Researcher: The target is tRNA 2-thiouridine synthesizing protein A from Thiohalomonas denitrificans.

Target sequence: MVNWIQRMLSRKQEATVLAVPHTVTLPQTGEVTISRTLDCIGAACPRPQLLTMRVLDELEEGEVIELLSDNPATVETLPALMFSQGGTHMATLKRGDHWRIYMRKGVYEVPKKRF

Starting minibinder sequence: GDAADAFAGILRALAVDLRVFRDVDDDEFRRYRRRTRRFLRRLLRALGDDDDDIRRRFRRLIRSMIRFLRNPPDDDDEERRFYRELRRFERELQ

Predicted starting complex, target first:
Amino acid sequence: MVNWIQRMLSRKQEATVLAVPHTVTLPQTGEVTISRTLDCIGAACPRPQLLTMRVLDELEEGEVIELLSDNPATVETLPALMFSQGGTHMATLKRGDHWRIYMRKGVYEVPKKRF
Amino acid sequence: GDAADAFAGILRALAVDLRVFRDVDDDEFRRYRRRTRRFLRRLLRALGDDDDDIRRRFRRLIRSMIRFLRNPPDDDDEERRFYRELRRFERELQ
């Protein structure tokens, strides 16, 4: 408890984590339950990336993150980050003035040995 | 081929990630580097021991990225050489 309060007070809260589940429909996948929404509008690199890594460590296998960003660098880097950090990029959708990036905990696939 | 294009895309995306994290020095960034090096070593094993020109160049690029994740370059020349080699490799795949 004290450690949580210290972290909240000592870090900028430019990104918000919402833990209320909701459902979205993704291309190719259909309906998906979102376990965490990360509001990274206005956040500069590397904060969205570091927050994503922290949240992935907290999730159970198969849970899905929805990340909101208006930063093209975040949109470019998060799919690749999933390959190395134990997640799976599901979709990136443009919604007006921002992107919504969907990532799932678990299921790492390495491309097959042969080219 | 399609597999080579996928690997090149993965390397390009990770090179962008390395550039984004270059100035971050904390426990989360050190964990990111360690996990990414582990992933890249798995990628080296997945490429196998075939010694064609494409796989040889891929292995070289992956090893360079592992080196940079262990000891990030202090000057921009090493980073620029890595990107030049990556771009040359991508052109040859076309």
């Amino acid at each position: 408890m004290v450690n949580w309060i210290q972290r909240m007070l000592s870090r900028k809260q430019e990104a918000t984590v919402l833990a209320v589940p909701h459902t979205v429909t993704l291309p190719q996948t259909g309906e998906v339950t979102i376990s965490r929404t990360l509001d990274c509008i206005g956040a500069a690199c590397p904060r969205p990336q570091l927050l994503t890594m922290r949240v992935l460590d907290e999730l159970e296998e198969g849970e899905v993150i929805e990340l909101l960003s208006d930063n093209p660098a975040t949109v470019e880097t998060l799919p690749a980050l999933m390959f190395s950090q134990g997640g799976t990029h599901m979709a990136t959708l443009k919604r007006g003035d921002h992107w919504r990036i969907y990532m799932r905990k678990g299921v790492y696939e390495v491309p097959k040995k042969r080219f | 081929g399609d597999a080579a294009d996928a690997f090149a895309g993965i390397l390009r995306a990770l090179a962008v990630d390395l550039r984004v994290f270059r100035d971050v020095d904390d426990d989360e960034f050190r964990r990111y580097r360690r996990r990414t090096r582990r992933f890249l070593r798995r990628l080296l094993r997945a490429l196998g021991d075939d010694d064609d020109d494409i796989r040889r160049r891929f292995r070289r690029l992956i090893r360079s990225m592992i080196r940079f994740l262990r000891n990030p370059p202090d000057d921009d020349d090493e980073e620029r050489r890595f990107y030049r080699e990556l771009r040359r490799f991508e052109r040859e795949l076309q």

Modeller: All structures and binding effects here are model predictions, and experiments might show otherwise.

Researcher: With the starting design as the reference, what does Y32A do in the binder's second helix?

Modeller: The modelled interaction gets weaker. Y32 lies against the target's L81 and Q85, and with alanine there the binder cannot be placed reliably. A methyl group probably leaves too much of the ring's space empty. The reference keeps Y32.

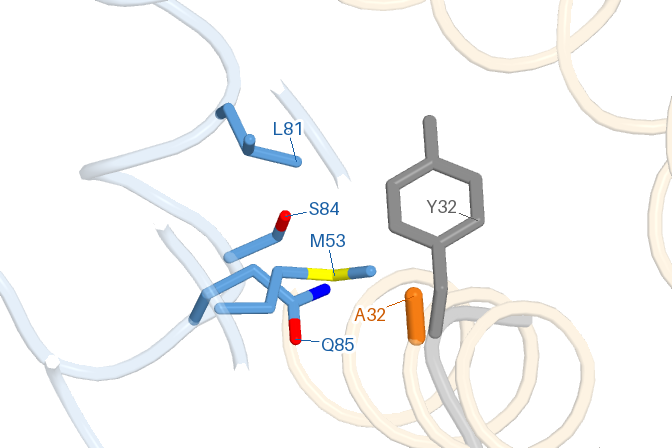
Y32A laid onto the reference pose near target M53, L81, S84 and Q85, with the old side chain gray, the new one orange and target residues blue. The close-ups each come from a single predicted structure, whose polar contacts are dashed; only those that persist from model to model count as bonds in the text.

Researcher: What about Y32Q at the same position?

Modeller: This also weakens the modelled interaction, and the binder's placement is again uncertain. Glutamine is longer than alanine and can form hydrogen bonds, but it lacks the broad ring that presumably suits target L81. Tyrosine stays.

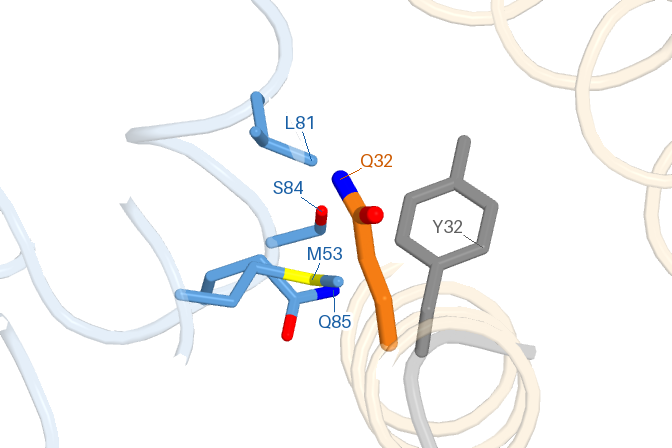
Y32Q laid onto the reference pose, with target M53, L81, S84 and Q85.

Researcher: How does D17L, in the first helix, fare?

Modeller: The modelled interaction gets stronger. D17 hydrogen-bonds to the backbone of target L81, whereas leucine makes a nonpolar contact with that residue. This hydrophobic patch probably accommodates leucine more easily than a charge, which is costly to bury. The binder also shifts: its A13 reaches target T77 and its F29 reaches L50, while its A3 and A4 leave F115 and its F7 leaves P111. D17L becomes the reference.

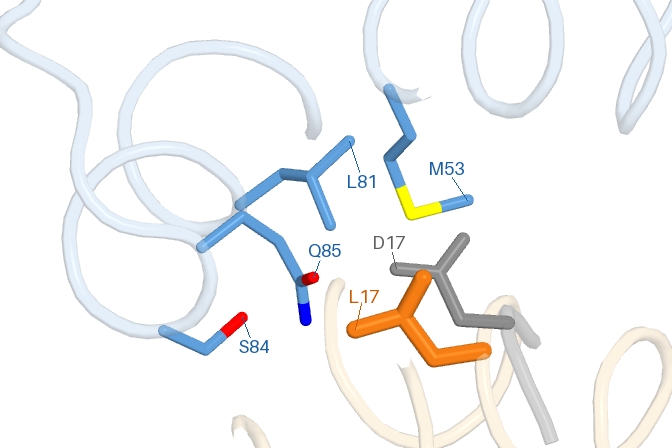
D17L with the old binder laid onto the new pose, beside target M53, L81, S84 and Q85.

Researcher: What happens with I10N, earlier in that helix?

Modeller: It gives a weaker modelled interaction. In the reference, I10 rests against target F115; asparagine sits by F83 instead. The binder moves, recovering some contacts near its N-terminus but losing those from its A13 and F29 to target T77 and L50. A polar amide is probably a poor substitute for isoleucine among aromatic rings, so I10 is retained.

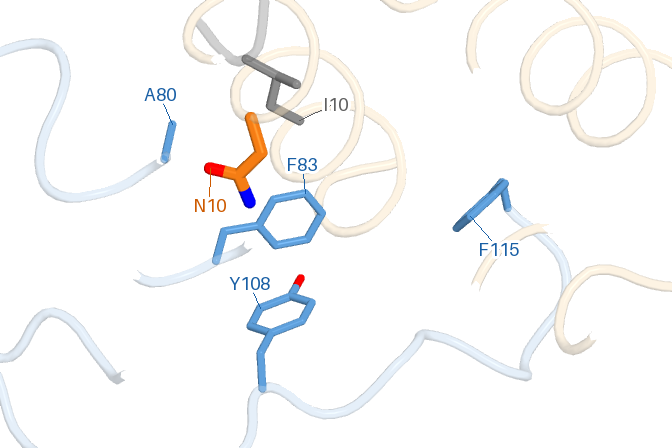
I10N with target A80, F83, Y108 and F115.

Researcher: And E28F, in the second helix?

Modeller: The modelled interaction is essentially unchanged. E28 forms a salt bridge with target R54, and phenylalanine trades that for contact with L50. The pose adjusts, with gains along the binder's first helix and losses at its F29 and Y32. These changes may roughly cancel. The reference keeps E28.

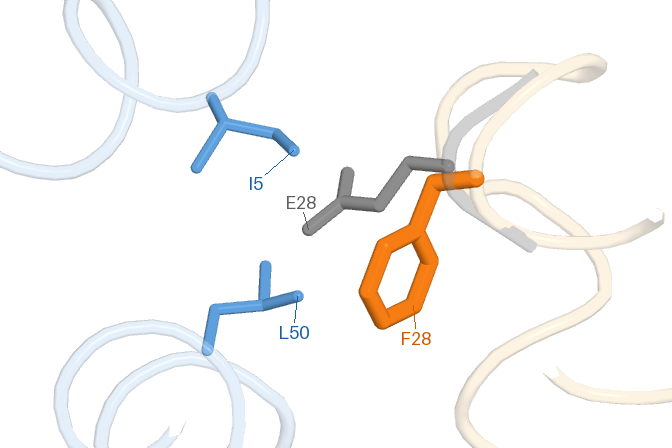
E28F with the old binder laid onto the new pose, near target I5 and L50.

Researcher: What does D26E do, near the start of that helix?

Modeller: It makes the modelled interaction much stronger. D26 only grazes target Q6, and glutamate has no consistent contact with the target, so their own contacts don't explain the gain. The binder does resettle: its A13 moves from target T77 to L81, its V16 meets T77, its R19 hydrogen-bonds to the backbone of C45, and its F29 leaves L50. Glutamate generally favors helices more than aspartate does, so an indirect effect on the binder's shape is possible. The reference now carries D17L+D26E.

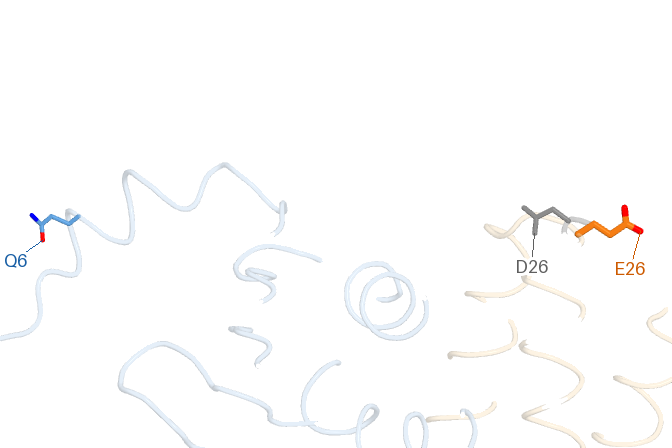
D26E with target Q6.

Researcher: How about F39L, further along the second helix?

Modeller: The modelled interaction becomes much weaker. Leucine still touches target F83 and S84, as phenylalanine does, and binder Y32 even gains a hydrogen bond to target D57. The contact partners alone don't account for the loss, though a flat aromatic ring may fit this surface more closely than a branched chain. F39 stays.

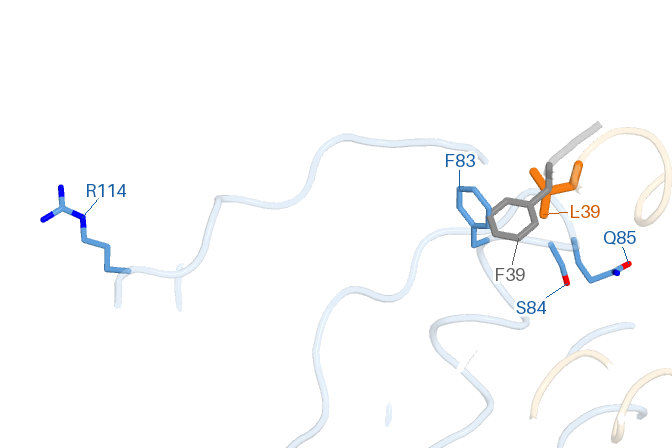
F39L with target F83, S84, Q85 and R114.

Researcher: What comes of V24L, in the loop between the first two helices?

Modeller: A weaker modelled interaction. Valine sits against target L50, while leucine only brushes L50 and R54 despite being larger. Binder Y32 picks up hydrogen bonds to target D57 and the M53 backbone, without rescuing the variant. Leucine branches further from the backbone, which may put its bulk in the wrong place. Valine is kept.

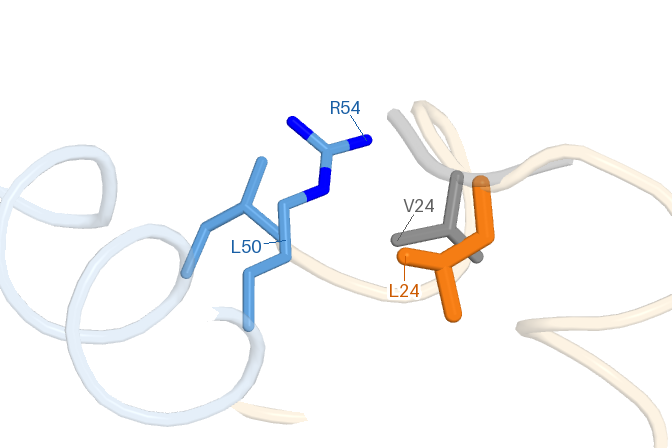
V24L with target L50 and R54.

Researcher: Does F7Y, in the first helix, change anything?

Modeller: The modelled interaction stays about the same. F7 leans on target F115, and tyrosine, with its added hydroxyl, makes only glancing contact there. That suggests a close fit at this position isn't essential, perhaps because other binder residues also cover F115. F7 remains in the reference.

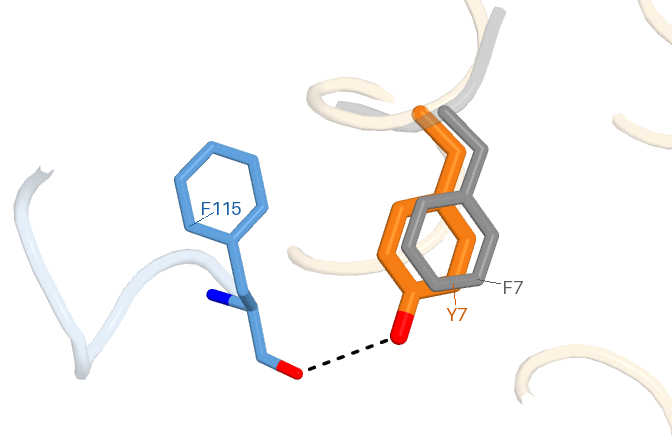
F7Y with target F115.

Researcher: What does I10N do now that the reference includes D26E?

Modeller: Here the modelled interaction gets much weaker. The isoleucine's contact with target F115 is lost, and asparagine lies against A80 and F83 with the binder in a different pose. Both backgrounds thus suggest that a nonpolar side chain here helps hold the first helix in place. I10 stays.

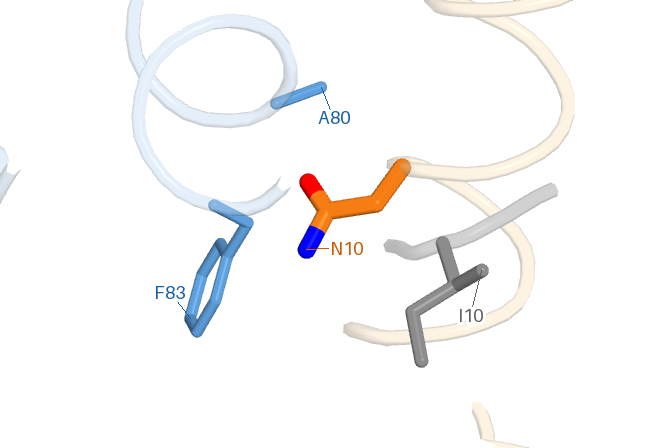
I10N with the old binder laid onto the new pose, near target A80 and F83.

Researcher: And F39V, back in the second helix?

Modeller: The modelled interaction weakens sharply. Valine still reaches target F83 and S84, but offers far less surface than phenylalanine and is less at home in a helix. Taken with leucine, this suggests that hydrophobicity alone is insufficient and that the ring's size or shape matters. The reference is unchanged.

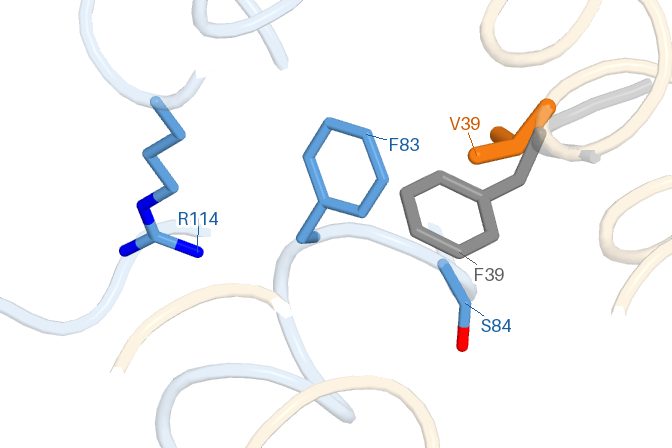
F39V with target F83, S84 and R114.

Researcher: What about L43M, one helical turn further on?

Modeller: There is no real change in the modelled interaction. Leucine and methionine both contact target F115. They are nonpolar and similar in volume, so the more flexible methionine can probably fill the same role. L43 is retained.

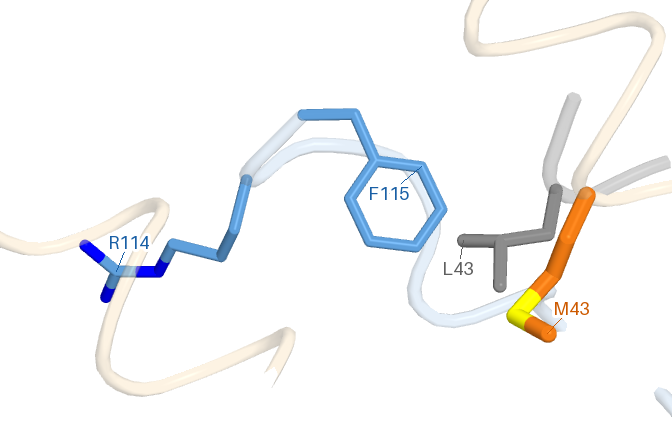
L43M with target R114 and F115.

Researcher: How does V24I fare in the loop?

Modeller: The modelled interaction holds about level. Isoleucine preserves valine's contact with target L50. Both branch at the beta carbon, right beside the backbone, whereas leucine does not, so shape seems to count for more than an extra carbon. The reference keeps V24.

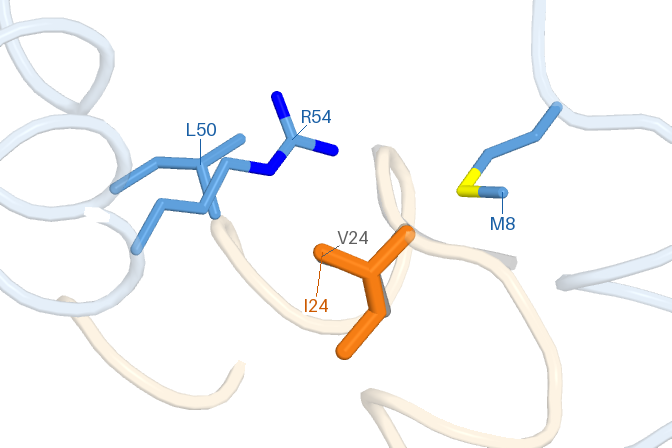
V24I with the old binder laid onto the new pose, beside target M8, L50 and R54.

Researcher: What is the effect of F39D?

Modeller: The modelled interaction is far weaker. The prediction no longer settles on a trustworthy pose, so I can't assign contacts to the aspartate. It removes the ring that covers target F83 and S84 and introduces a charge, which probably suits the aromatic F83 poorly. Phenylalanine stays.

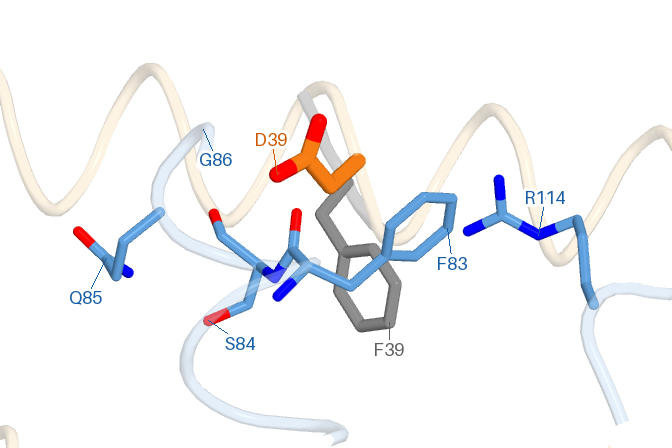
F39D laid onto the reference pose, with target F83, S84, Q85, G86 and R114.

Researcher: And V24D?

Modeller: That makes the modelled interaction much weaker. Aspartate gives up valine's contact with target L50 and lies by P46. The first helix shifts too: binder A13 loses target A80 and L81, and binder V16 loses Q49, although I10, L14 and L17 on the binder find new contacts. A carboxylate presumably cannot replace the nonpolar fit against L50, so V24 is kept.

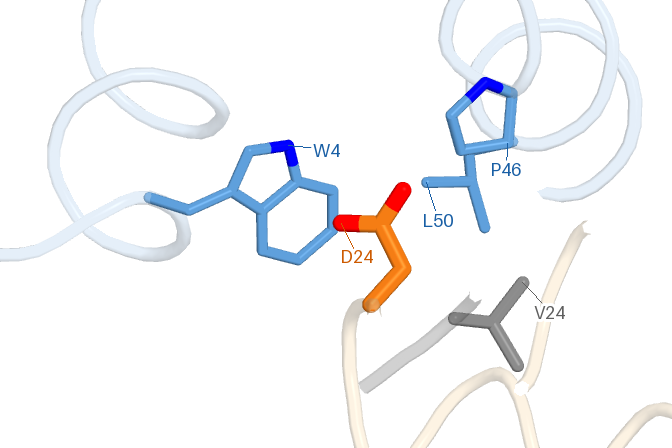
V24D with the old binder laid onto the new pose, near target W4, P46 and L50.

Researcher: What does R19I do, late in the first helix?

Modeller: It leaves the modelled interaction much as it was. R19 lies along target C45 and P46 and hydrogen-bonds to the C45 backbone; isoleucine keeps only the P46 contact. Elsewhere, binder V20 loses P46 and binder Y32 gains target Q85. The hydrogen bond appears dispensable, perhaps because nonpolar contact with the proline compensates. R19 remains.

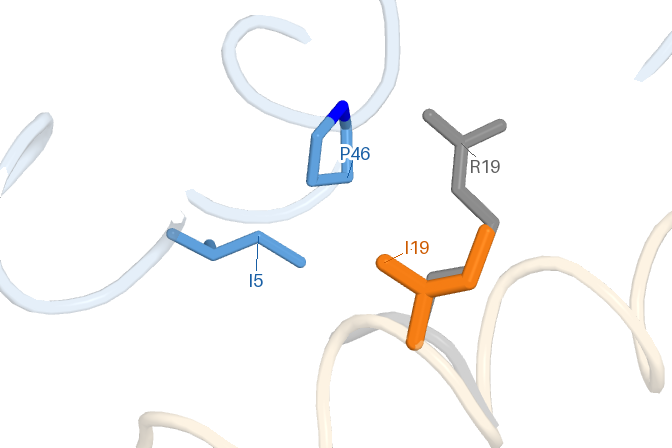
R19I with the old binder laid onto the new pose, beside target I5 and P46.

Researcher: How about F7I?

Modeller: The modelled interaction is about as strong as before. Isoleucine takes over the contact with target F115, and binder A46 now touches that ring too. Since phenylalanine, tyrosine and isoleucine fare alike, this position seems tolerant and needn't be aromatic. The reference keeps F7.

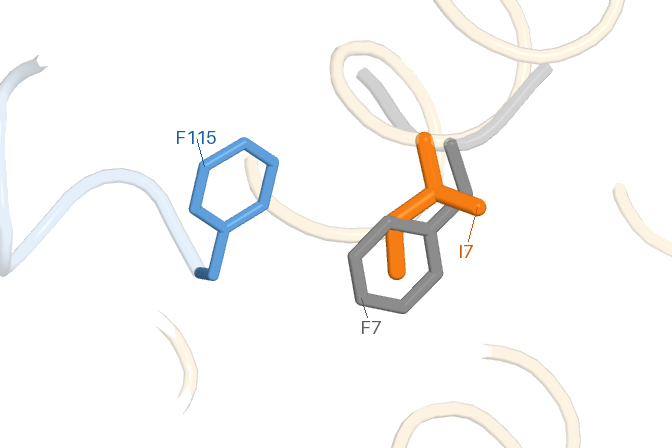
F7I with target F115.

Researcher: What happens with R31E, in the second helix?

Modeller: The modelled interaction gets much weaker. R31 forms a salt bridge with target D57, while glutamate finds no lasting partner. The binder shifts, gaining contacts with target T77, F83 and P111, but its A13 leaves L81, its V16 leaves Q49 and its L17 leaves M53. Reversing the charge probably turns attraction to D57 into repulsion, though this variant can't separate that from simply losing the bridge. R31 stays.

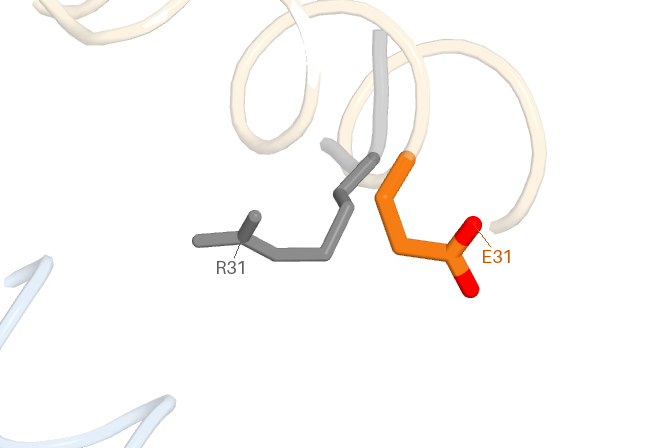
R31E with the old binder laid onto the new pose, and no target residue close enough to be drawn.

Researcher: Which design comes out best overall?

Modeller: The one carrying D17L+D26E. Its modelled interaction is much stronger than the starting design's, and its interface is predicted with confidence.

Final sequence: GDAADAFAGILRALAVLLRVFRDVDEDEFRRYRRRTRRFLRRLLRALGDDDDDIRRRFRRLIRSMIRFLRNPPDDDDEERRFYRELRRFERELQ

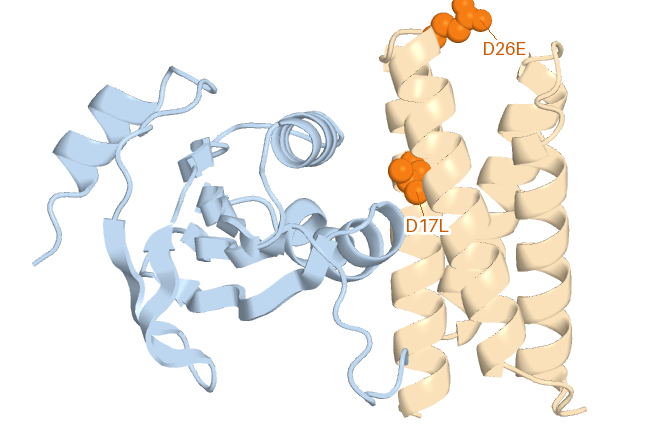
The final complex, with the target pale blue, the binder pale orange and the side chains changed by D17L+D26E as orange spheres.

Researcher: So what does this target want from a binder?

Modeller: The predictions favor nonpolar side chains along its hydrophobic surface: leucine at binder position 17 against target M53 and L81, valine or isoleucine at 24 against L50, and isoleucine at 10 against F115. They favor phenylalanine at 39, over target F83 and S84, and tyrosine at 32, which ends up beside M53, though its substitutions were tested only in the starting design.

Among charged residues, they favor arginine at binder position 31 facing target D57, which binder R35 also pairs with, and glutamate over aspartate at 26, apparently for indirect reasons. Binder positions 7, 19, 28 and 43 tolerate the replacements tried, so not every salt bridge or hydrogen bond is essential.

In the binder, the predictions argue against asparagine at 10, aspartate at 17, 24 or 39, leucine at 24, glutamate at 31, and smaller, nonaromatic side chains at 32 or 39, even when the replacement still touches the same target residues.